The target was a bacterial DUF6471 domain-containing protein.

Target sequence: MNMKAREQIKSLLAAKNIKMKELCLLLSEKMGKNYSSNNLSNKLIRGSITYNEVLLIADILGYKITFIDTEDFKKRGGGEKPPRHS

Starting nanobody, numbered sequentially along the chain: EVQLLESGGGEVQPGGSLRLSCAASGFSFPSGRMSWYRQAPGKQREWVSHIDEYGNPGYAESVKGRFTISRDNAKNTLYLQMSSLRAEDTAVYYCARRIYPSQGFDFVWGQGTLVTVKP

Predicted starting complex, target first:
Amino acid sequence: MNMKAREQIKSLLAAKNIKMKELCLLLSEKMGKNYSSNNLSNKLIRGSITYNEVLLIADILGYKITFIDTEDFKKRGGGEKPPRHS
Amino acid sequence: EVQLLESGGGEVQPGGSLRLSCAASGFSFPSGRMSWYRQAPGKQREWVSHIDEYGNPGYAESVKGRFTISRDNAKNTLYLQMSSLRAEDTAVYYCARRIYPSQGFDFVWGQGTLVTVKP
């Protein structure tokens, strides 16, 4: 499955029952300056959200972002989903 | 029952000062971060300030140097001392606490207190 940041972030918000406006209130606090829901929505639509913004969103929503080596995934017999490393 | 009750709003001249209070009940006030937000008519609610359980404050750039947040854990009360008020500070001010149900989080909001800065 190949998800863009917009679809992934919207899915995570739905899973946590958190609204975009609520996320932006917490982003504003973490960034020390106000960040509107319109600004976030526009970045998601245009594909211009930064990796650092995604890290802050993950932290707010209670997620960790990890990278899974595709060679390690092949050696474990994967094909549909990457295995967890930890 | 979790409750937050803001007070201290009113009308003030530019350059004036006001002190807002927020009385809290129904949760462990000392164990968490408390925040102030505000909402001007027709605008989205915006973050103003927070103070963590250790007394470390944070401020939005637009209010830094003019507003001072504090807390009194013995009285379960959050304060916002506002100085050098400007027309753009006119808004309803909300006290807020983030809580963590079993999944996600939620905001507890007070009813708000209106601050009007008039020329």

All structures and binding outcomes here were predicted from computer models rather than measured.

The first trial made two mutations in the starting nanobody, S28T in CDR1 and Q103S in CDR3. Neither original residue had assignable contacts, because the nanobody could not be placed reliably on the target. The pair was predicted to make no real difference. Placement stayed uncertain, and the starting design remained the template, the best design so far on which each trial was built.

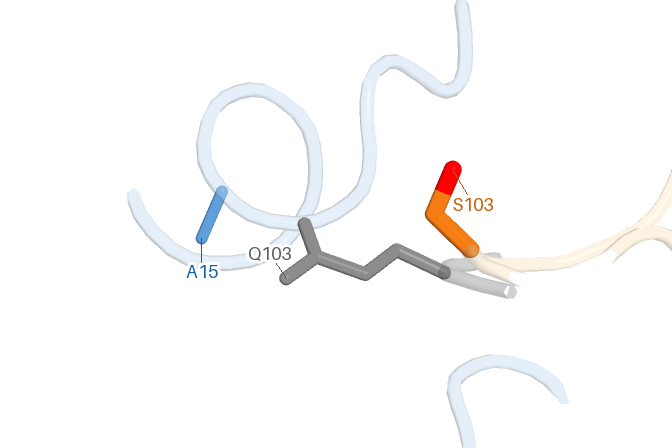
The Q103S mutation near target Ala15, with the old side chain in gray, the new one in orange and the target in blue. These views use one predicted model apiece and draw its polar contacts as dashes; the text counts only contacts that most of the models share.

Trial 2 introduced R33H and S35Y in CDR1, again at positions with no established partners. This variant was predicted to bind worse and was dropped. It also lacked a dependable binding mode, so no contact could explain the result.

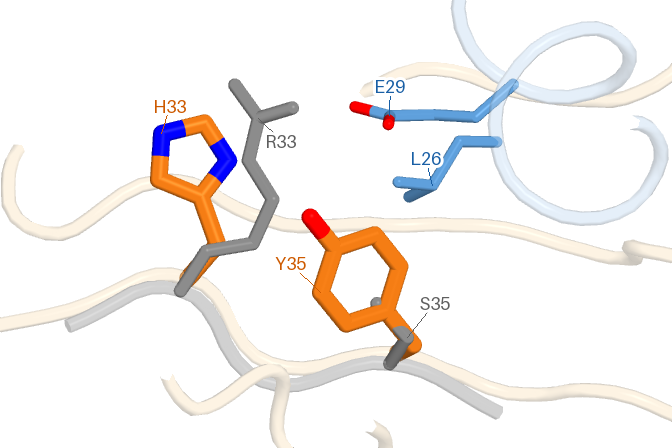
S35Y and R33H, with target Leu26 and Glu29.

Trial 3 combined D52E in CDR2 with R98L, Q103G and G104R in CDR3, where the old contacts were likewise unknown. Together they were expected to help, and the variant became the template. A defined interface now appeared. Binder Leu98 lay against target Leu26, while Arg104 formed a salt bridge with target Glu22, rested on Ile18 and hydrogen-bonded to the Asn17 backbone. Binder Gly103 grazed target Lys16, and Glu52 found no steady partner. A nonpolar side chain beside a leucine and a positive charge beside a glutamate were plausible gains, but no mutation could be credited alone.

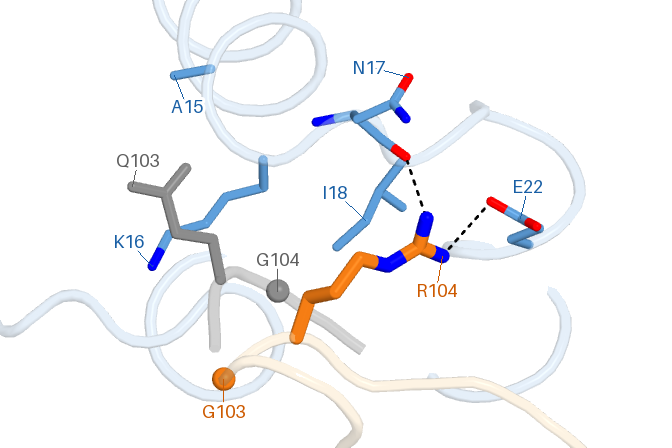
G104R and Q103G, with target Lys16, Asn17, Ile18 and Glu22.

In trial 4, F105Y added a hydroxyl to a CDR3 ring that had touched target Ile18, Glu22, Leu26 and Ile60. The mutation was predicted to be highly advantageous and was carried forward. Tyr105 lay against target Lys30, Asp59 and Ile60, hydrogen-bonded to Lys30, and made a backbone-to-backbone hydrogen bond with Ile60. Nearby, binder Gly103 and Arg104 gained hydrogen bonds to target Lys16, and binder Leu98 reached target Glu29. Tyrosine probably suited this partly polar, partly nonpolar patch by offering both a ring and a hydroxyl, settling the surrounding loop as it did so.

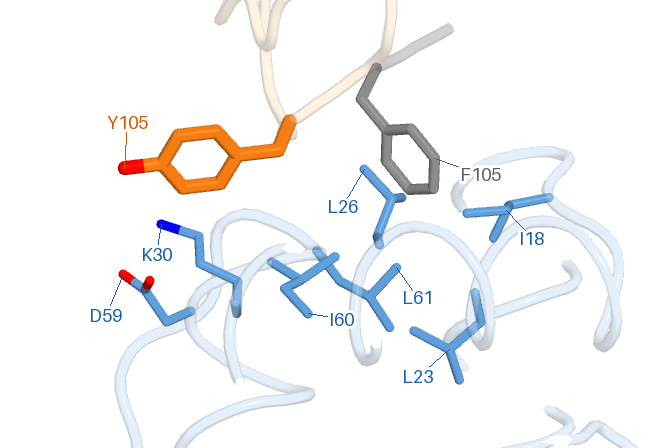
F105Y among target Ile18, Leu26, Lys30, Asp59 and Ile60.

Trial 5 tested R104Y. The arginine now hydrogen-bonded to the backbone of target Lys16 and leaned on Ile18 and Leu61. With tyrosine, the nanobody was predicted to bind far worse, so arginine stayed. The new ring met target Lys16 and Asn17, and the whole binder shifted. Although some contacts formed elsewhere, binder Arg33 and Tyr37 lost their hydrogen bonds to the target backbone at Glu29 and Leu25. A rigid ring apparently could not stand in for the flexible, charged chain without disturbing distant contacts.

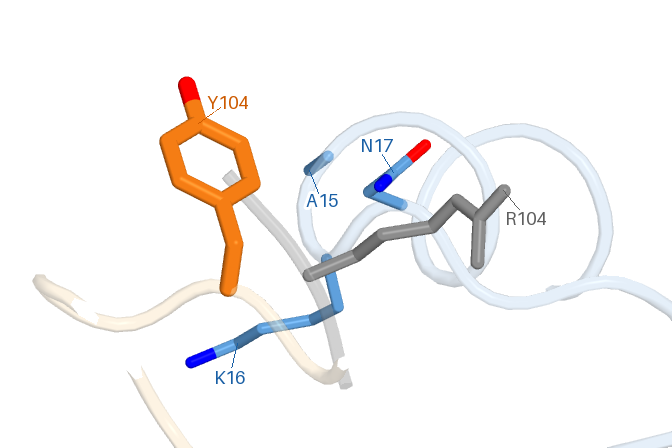
R104Y near target Ala15, Lys16 and Asn17, with the old binder laid onto the new pose.

Next, F107T in trial 6 replaced a CDR3 phenylalanine that covered target Leu25, Leu26 and Glu29. This was expected to hurt and was not kept. Thr107 only brushed target Leu26, and new contacts from binder Arg104 to target Lys16 and Asn17 did not compensate. Threonine was probably too short and too polar to cover the leucines on this helix.

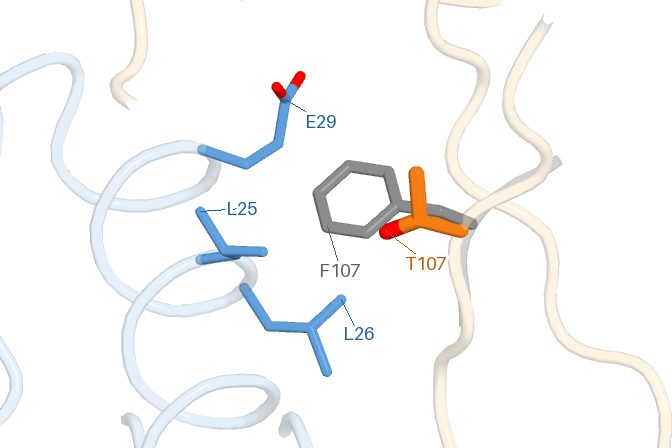
F107T beside target Leu25, Leu26 and Glu29.

Trial 7 paired S35Y with L98Y. Binder Ser35 had hydrogen-bonded to target Glu29, and binder Leu98 had rested against target Glu29 and Lys30. The pair was predicted to be severely damaging, and the template stood. The variant could not be placed with confidence. Two large rings may have crowded the space around the glutamate, though their separate effects were unknown.

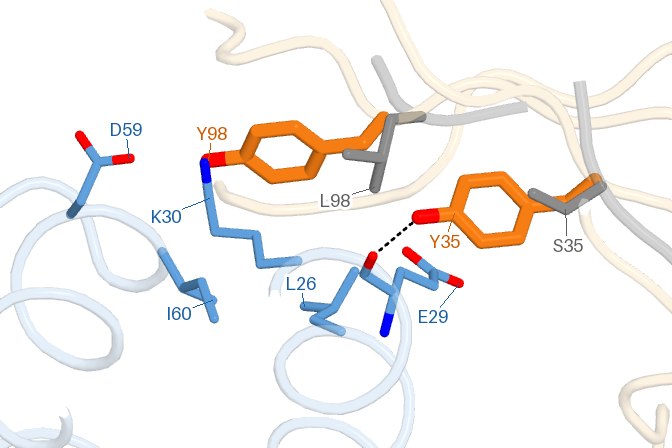
L98Y and S35Y, with target Leu26, Glu29 and Lys30.

In trial 8 the mutations were G103R and Y105L. Gly103 had bonded through its backbone to target Lys16, and Tyr105 had engaged target Lys30, Asp59 and Ile60. Predicted binding was worse, and both were discarded. Arg103 preserved the backbone bond, and Leu105 still held target Ile60 but no longer reached Lys30 or Asp59. Binder Arg104 also lost its bond to target Lys16. Removing the tyrosine seemed the likelier cause, since leucine has neither its reach nor its hydroxyl.

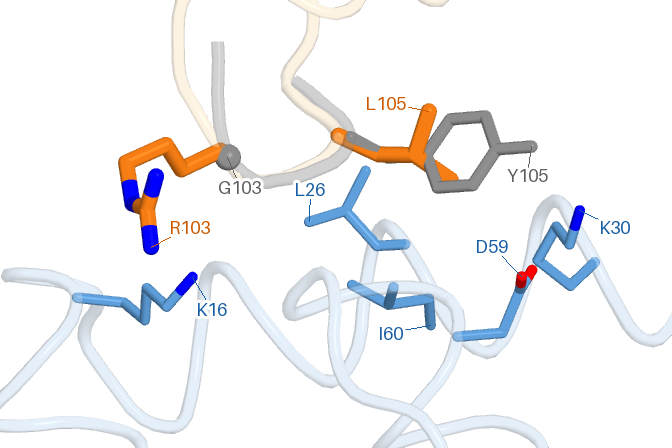
Y105L and G103R, with target Lys16, Lys30, Asp59 and Ile60.

Trial 9 altered CDR3 with Y100F, R104L, D106Y and F107I. Tyr100 and Asp106 had only skimmed target Gly62 and Leu26, respectively. Arg104 had engaged target Lys16, Ile18 and Leu61, and Phe107 had covered target Leu25, Leu26 and Glu29. The set was expected to hurt and was rejected. Ile107 retained the target leucines, but Leu104 and Tyr106 made only glancing contacts and Phe100 no steady one. Backbone hydrogen bonds from binder Gly103 and Tyr105 disappeared, as did the salt bridge from binder Arg33 to target Glu29. This suggested a loosened loop without identifying the responsible mutation.

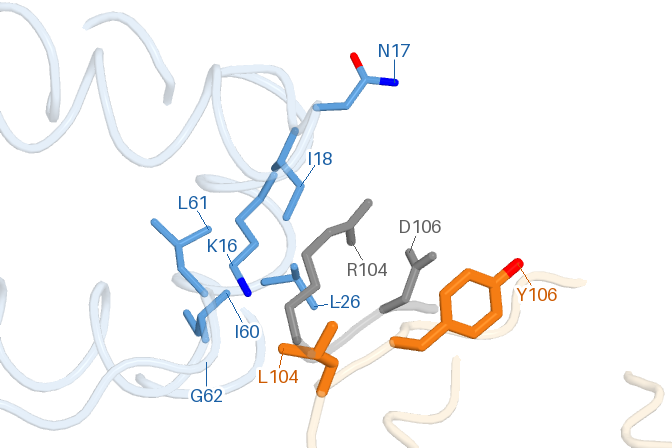
R104L and D106Y, with target Lys16, Ile18, Leu26, Ile60, Leu61 and Gly62.

Trial 10 brought together R33F, P57T, Y100R and F107T. Binder Arg33 had held target Glu29 by a salt bridge and a hydrogen bond to its backbone, while Pro57 had no steady partner. Tyr100 had skimmed target Gly62, and Phe107 had covered the target's leucine pair and Glu29. The variant was predicted to bind much worse and was set aside. No reliable binding mode remained. Losing the charge pair on top of the already unfavorable F107T was one possible explanation.

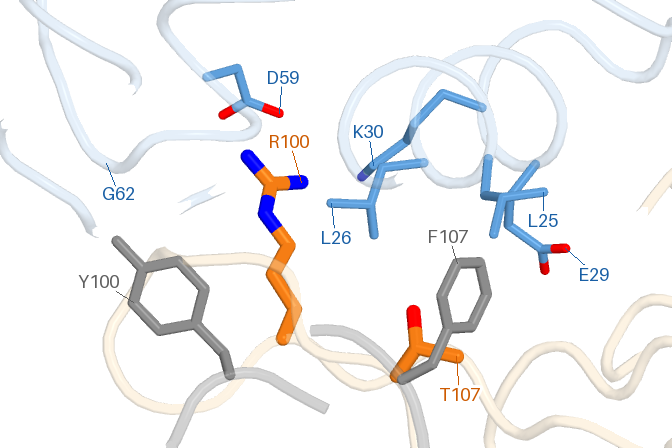
F107T and Y100R near target Leu25, Leu26, Glu29 and Gly62, with the variant laid onto the earlier design's pose.

Trial 11 made Y105V alone, removing the ring that lay against target Lys30, Asp59 and Ile60 and the hydrogen bond to Lys30. The predicted damage was large, and tyrosine was retained. With valine, the nanobody had no well-defined position on the target. A short, branched side chain presumably could not span the patch, which pointed to Tyr105 as an anchor.

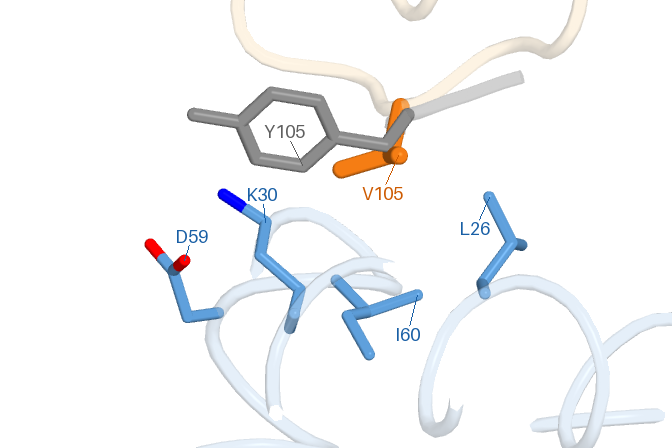
Y105V near target Leu26, Lys30, Asp59 and Ile60, with the variant laid onto the earlier design's pose.

D106H and F107L followed in trial 12. The aspartate had lightly touched target Leu26, and the phenylalanine had covered Leu25, Leu26 and Glu29. This variant was predicted to bind better and became the template. Leu107 kept the same target partners, so an aromatic ring was not required there. His106 grazed target Glu22 and Leu26, while binder Arg104 gave up its bond to the target's Lys16 backbone. Removing a negative charge near Glu22 may have helped, or leucine may have fitted the helix better; the trial did not separate these effects.

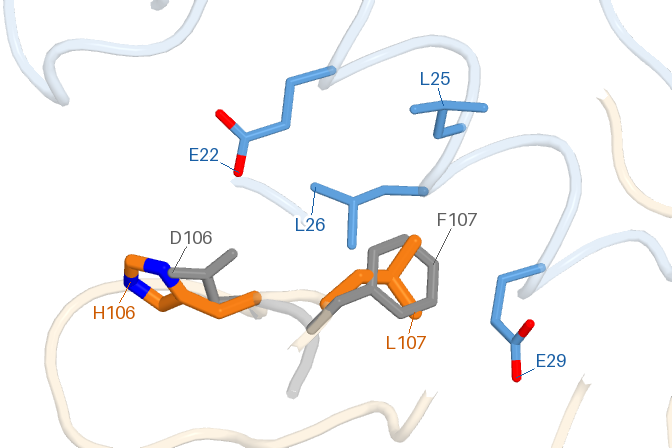
F107L and D106H, with target Glu22, Leu25, Leu26 and Glu29.

Trial 13 applied G32Y to a CDR1 glycine with no lasting target contact. The mutation was expected to hurt, and glycine was kept. Tyr32 found no partner either, and although binder Trp47 gained a contact with target Ser28, the contacts did not explain the loss.

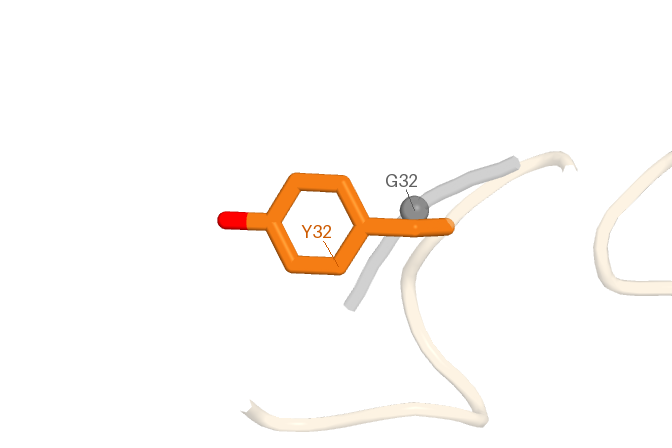
G32Y, with no target residue close enough to be drawn.

Trial 14 combined G32Y with L107T, changing that same glycine and the leucine lying on target Leu25, Leu26 and Glu29. Predicted binding was far worse, leaving the template unchanged. Tyr32 again had no partner, and Thr107 scarcely reached target Leu26. Binder Arg33, Ser35 and Tyr37 lost hydrogen bonds to target Glu29, which instead met binder Trp47 and His50. Because the loss exceeded that of G32Y alone, threonine appeared to add its own penalty, perhaps by unsettling the network around the glutamate.

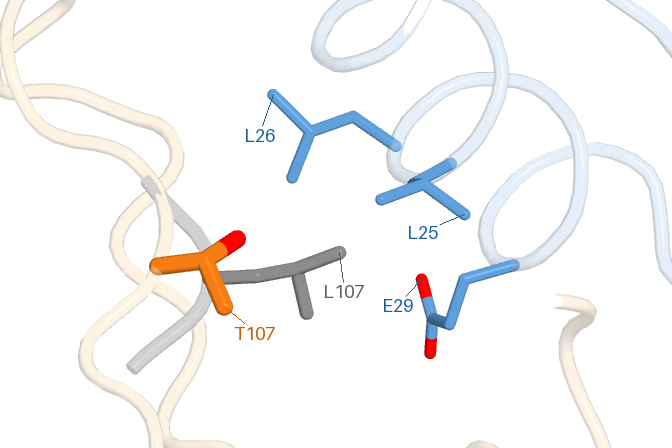
L107T beside target Leu25, Leu26 and Glu29.

In trial 15, N56S shortened a CDR2 residue that had no regular contact with the target. It was predicted to be tolerated but offered no gain, so it was not adopted. Ser56 was equally unengaged, which probably explained the indifference, although binder Trp47 picked up a contact with target Asn34.

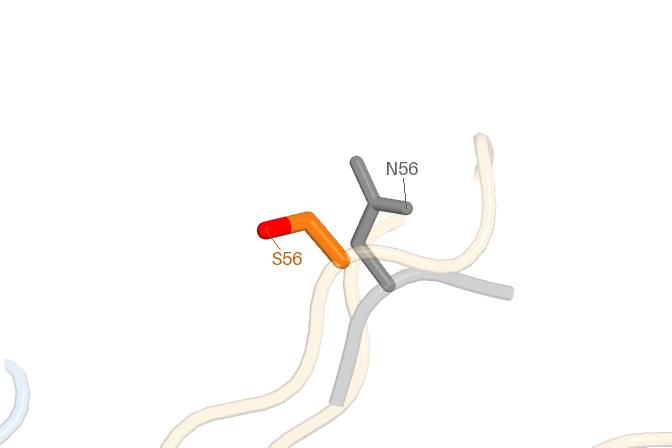
N56S, with no target residue near enough to appear.

Trial 16 used L107I to swap the leucine on target Leu25, Leu26 and Glu29 for its isomer. Binding was expected to stay about the same, and the template kept leucine. Ile107 covered both target leucines but not Glu29. That glutamate lost its salt bridge to binder Arg33, while its backbone gained a hydrogen bond from binder Tyr37. Covering the leucines seemed to matter more than the exact branching.

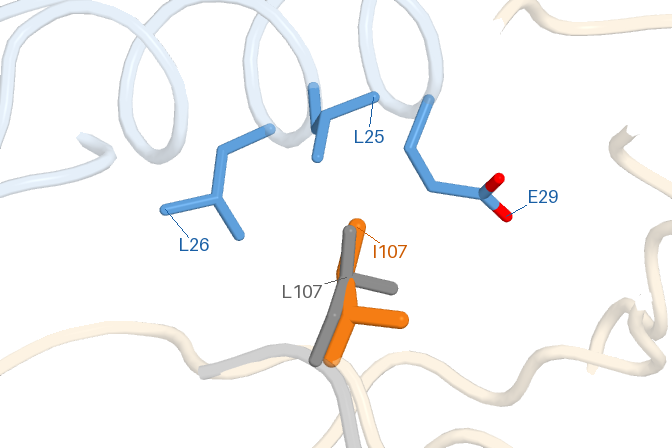
L107I against target Leu25, Leu26 and Glu29.

Trial 17 joined Y100K to L107T. Tyr100 had been at the edge of contact with target Gly62, and Leu107 had sat on target Leu25, Leu26 and Glu29. The combination was predicted to be very damaging and was dropped. Lys100 merely brushed target Asp59, as Thr107 did target Leu26. Binder Leu98 parted from target Lys30, and Gly103 lost its bond to target Lys16. Threonine again left the leucine patch poorly covered, though the lysine may have shared the blame.

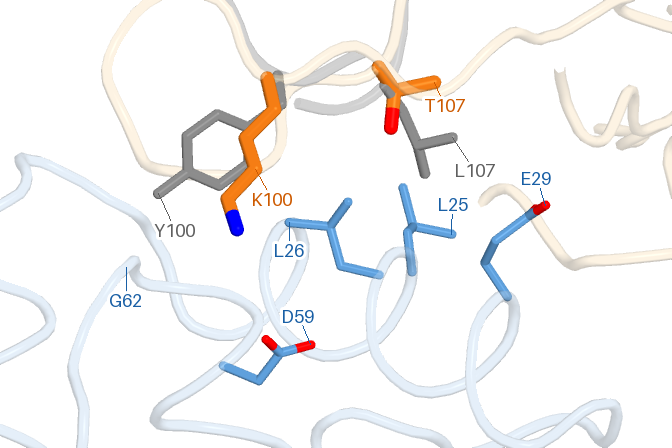
L107T and Y100K, with target Leu25, Leu26, Glu29, Asp59 and Gly62.

For trial 18 the mutations were Y54S and R104Q. Tyr54 in CDR2 had no stable partner, whereas Arg104 in this template lay on target Ile18 and Leu61 and formed a salt bridge with Glu22. The pair was expected to hurt, and neither was kept. Ser54 remained unengaged, Gln104 made only faint contacts, and Gly103 lost its bond to target Lys16. The loss of arginine's length and charge was the more visible explanation, although it was not isolated here.

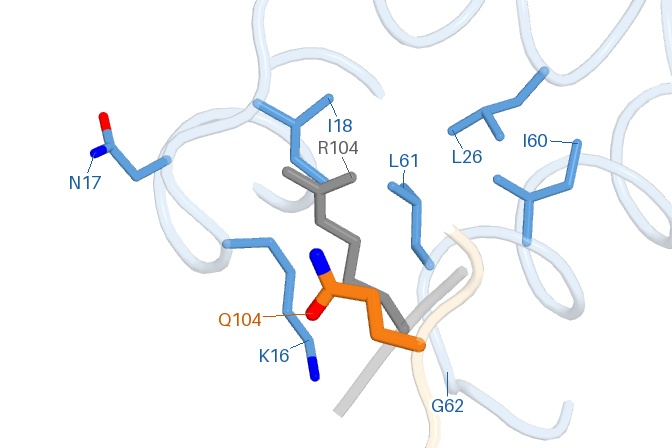
R104Q among target Lys16, Ile18, Ile60 and Leu61.

Trial 19 made S28T, P57I, L98R and H106N. Binder Ser28 and Pro57 had no steady contacts, Leu98 had rested on target Glu29 and Lys30, and His106 had grazed target Glu22 and Leu26. The variant was predicted to bind far worse and was rejected. Binder Thr28, Ile57 and Arg98 held nothing consistently, and Asn106 only skimmed target Leu26. Hydrogen bonds from Tyr105 to target Lys30 and from Gly103 to target Lys16 vanished. An arginine near Lys30 may have been repelled, but the other mutations could also have contributed.

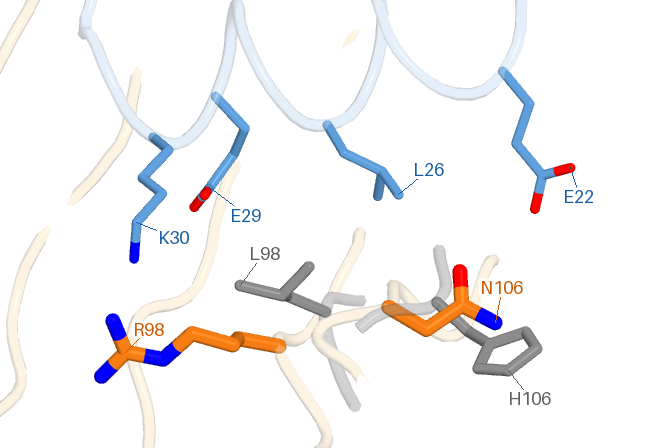
L98R and H106N, with target Glu22, Leu26, Glu29 and Lys30.

The best design overall was the template from trial 12, carrying D52E, R98L, Q103G, G104R, F105Y, D106H and F107L. It had a confidently modeled interface and was predicted to bind far better than the starting nanobody.

Final sequence: EVQLLESGGGEVQPGGSLRLSCAASGFSFPSGRMSWYRQAPGKQREWVSHIEEYGNPGYAESVKGRFTISRDNAKNTLYLQMSSLRAEDTAVYYCARLIYPSGRYHLVWGQGTLVTVKP

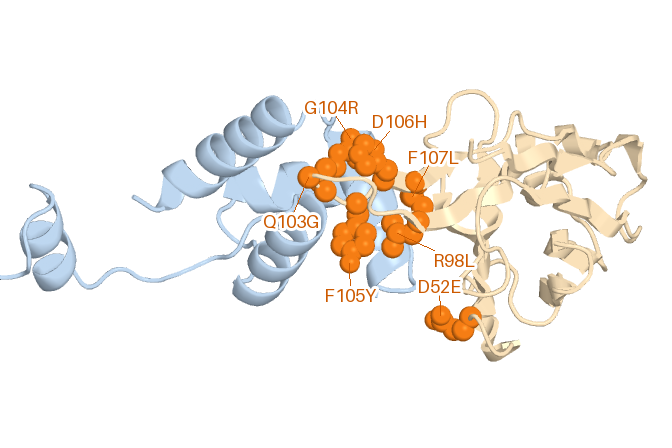
The final complex, with the target in pale blue, the binder in pale orange and the side chains that differ from the start as orange spheres.

Taken together, the predictions favored a CDR3 matched to the mixed nonpolar and charged surface of the target's helices. The clearest preference was tyrosine at binder position 105, against target Lys30, Asp59 and Ile60. Position 107 called for a hydrophobic side chain large enough to cover target Leu25 and Leu26, with leucine and isoleucine about equal. Arginine was preferred at 104, near target Ile18, Glu22 and Leu61, supported by binder Leu98 and the backbone of Gly103. Outside this loop, binder Arg33, Ser35 and Tyr37 supplied polar partners for target Glu29. Framework Tyr37, Arg45 and Trp109 surrounded target Leu25, and binder Gln44 and Trp47 extended the interface.

The predictions disfavored threonine at binder position 107, valine at 105, and tyrosine at 104 or 32. On the weaker evidence of combined mutations, they also argued against leucine at 105, replacing Arg33, putting a bulky ring at 35, and exchanging Leu98 for arginine or tyrosine.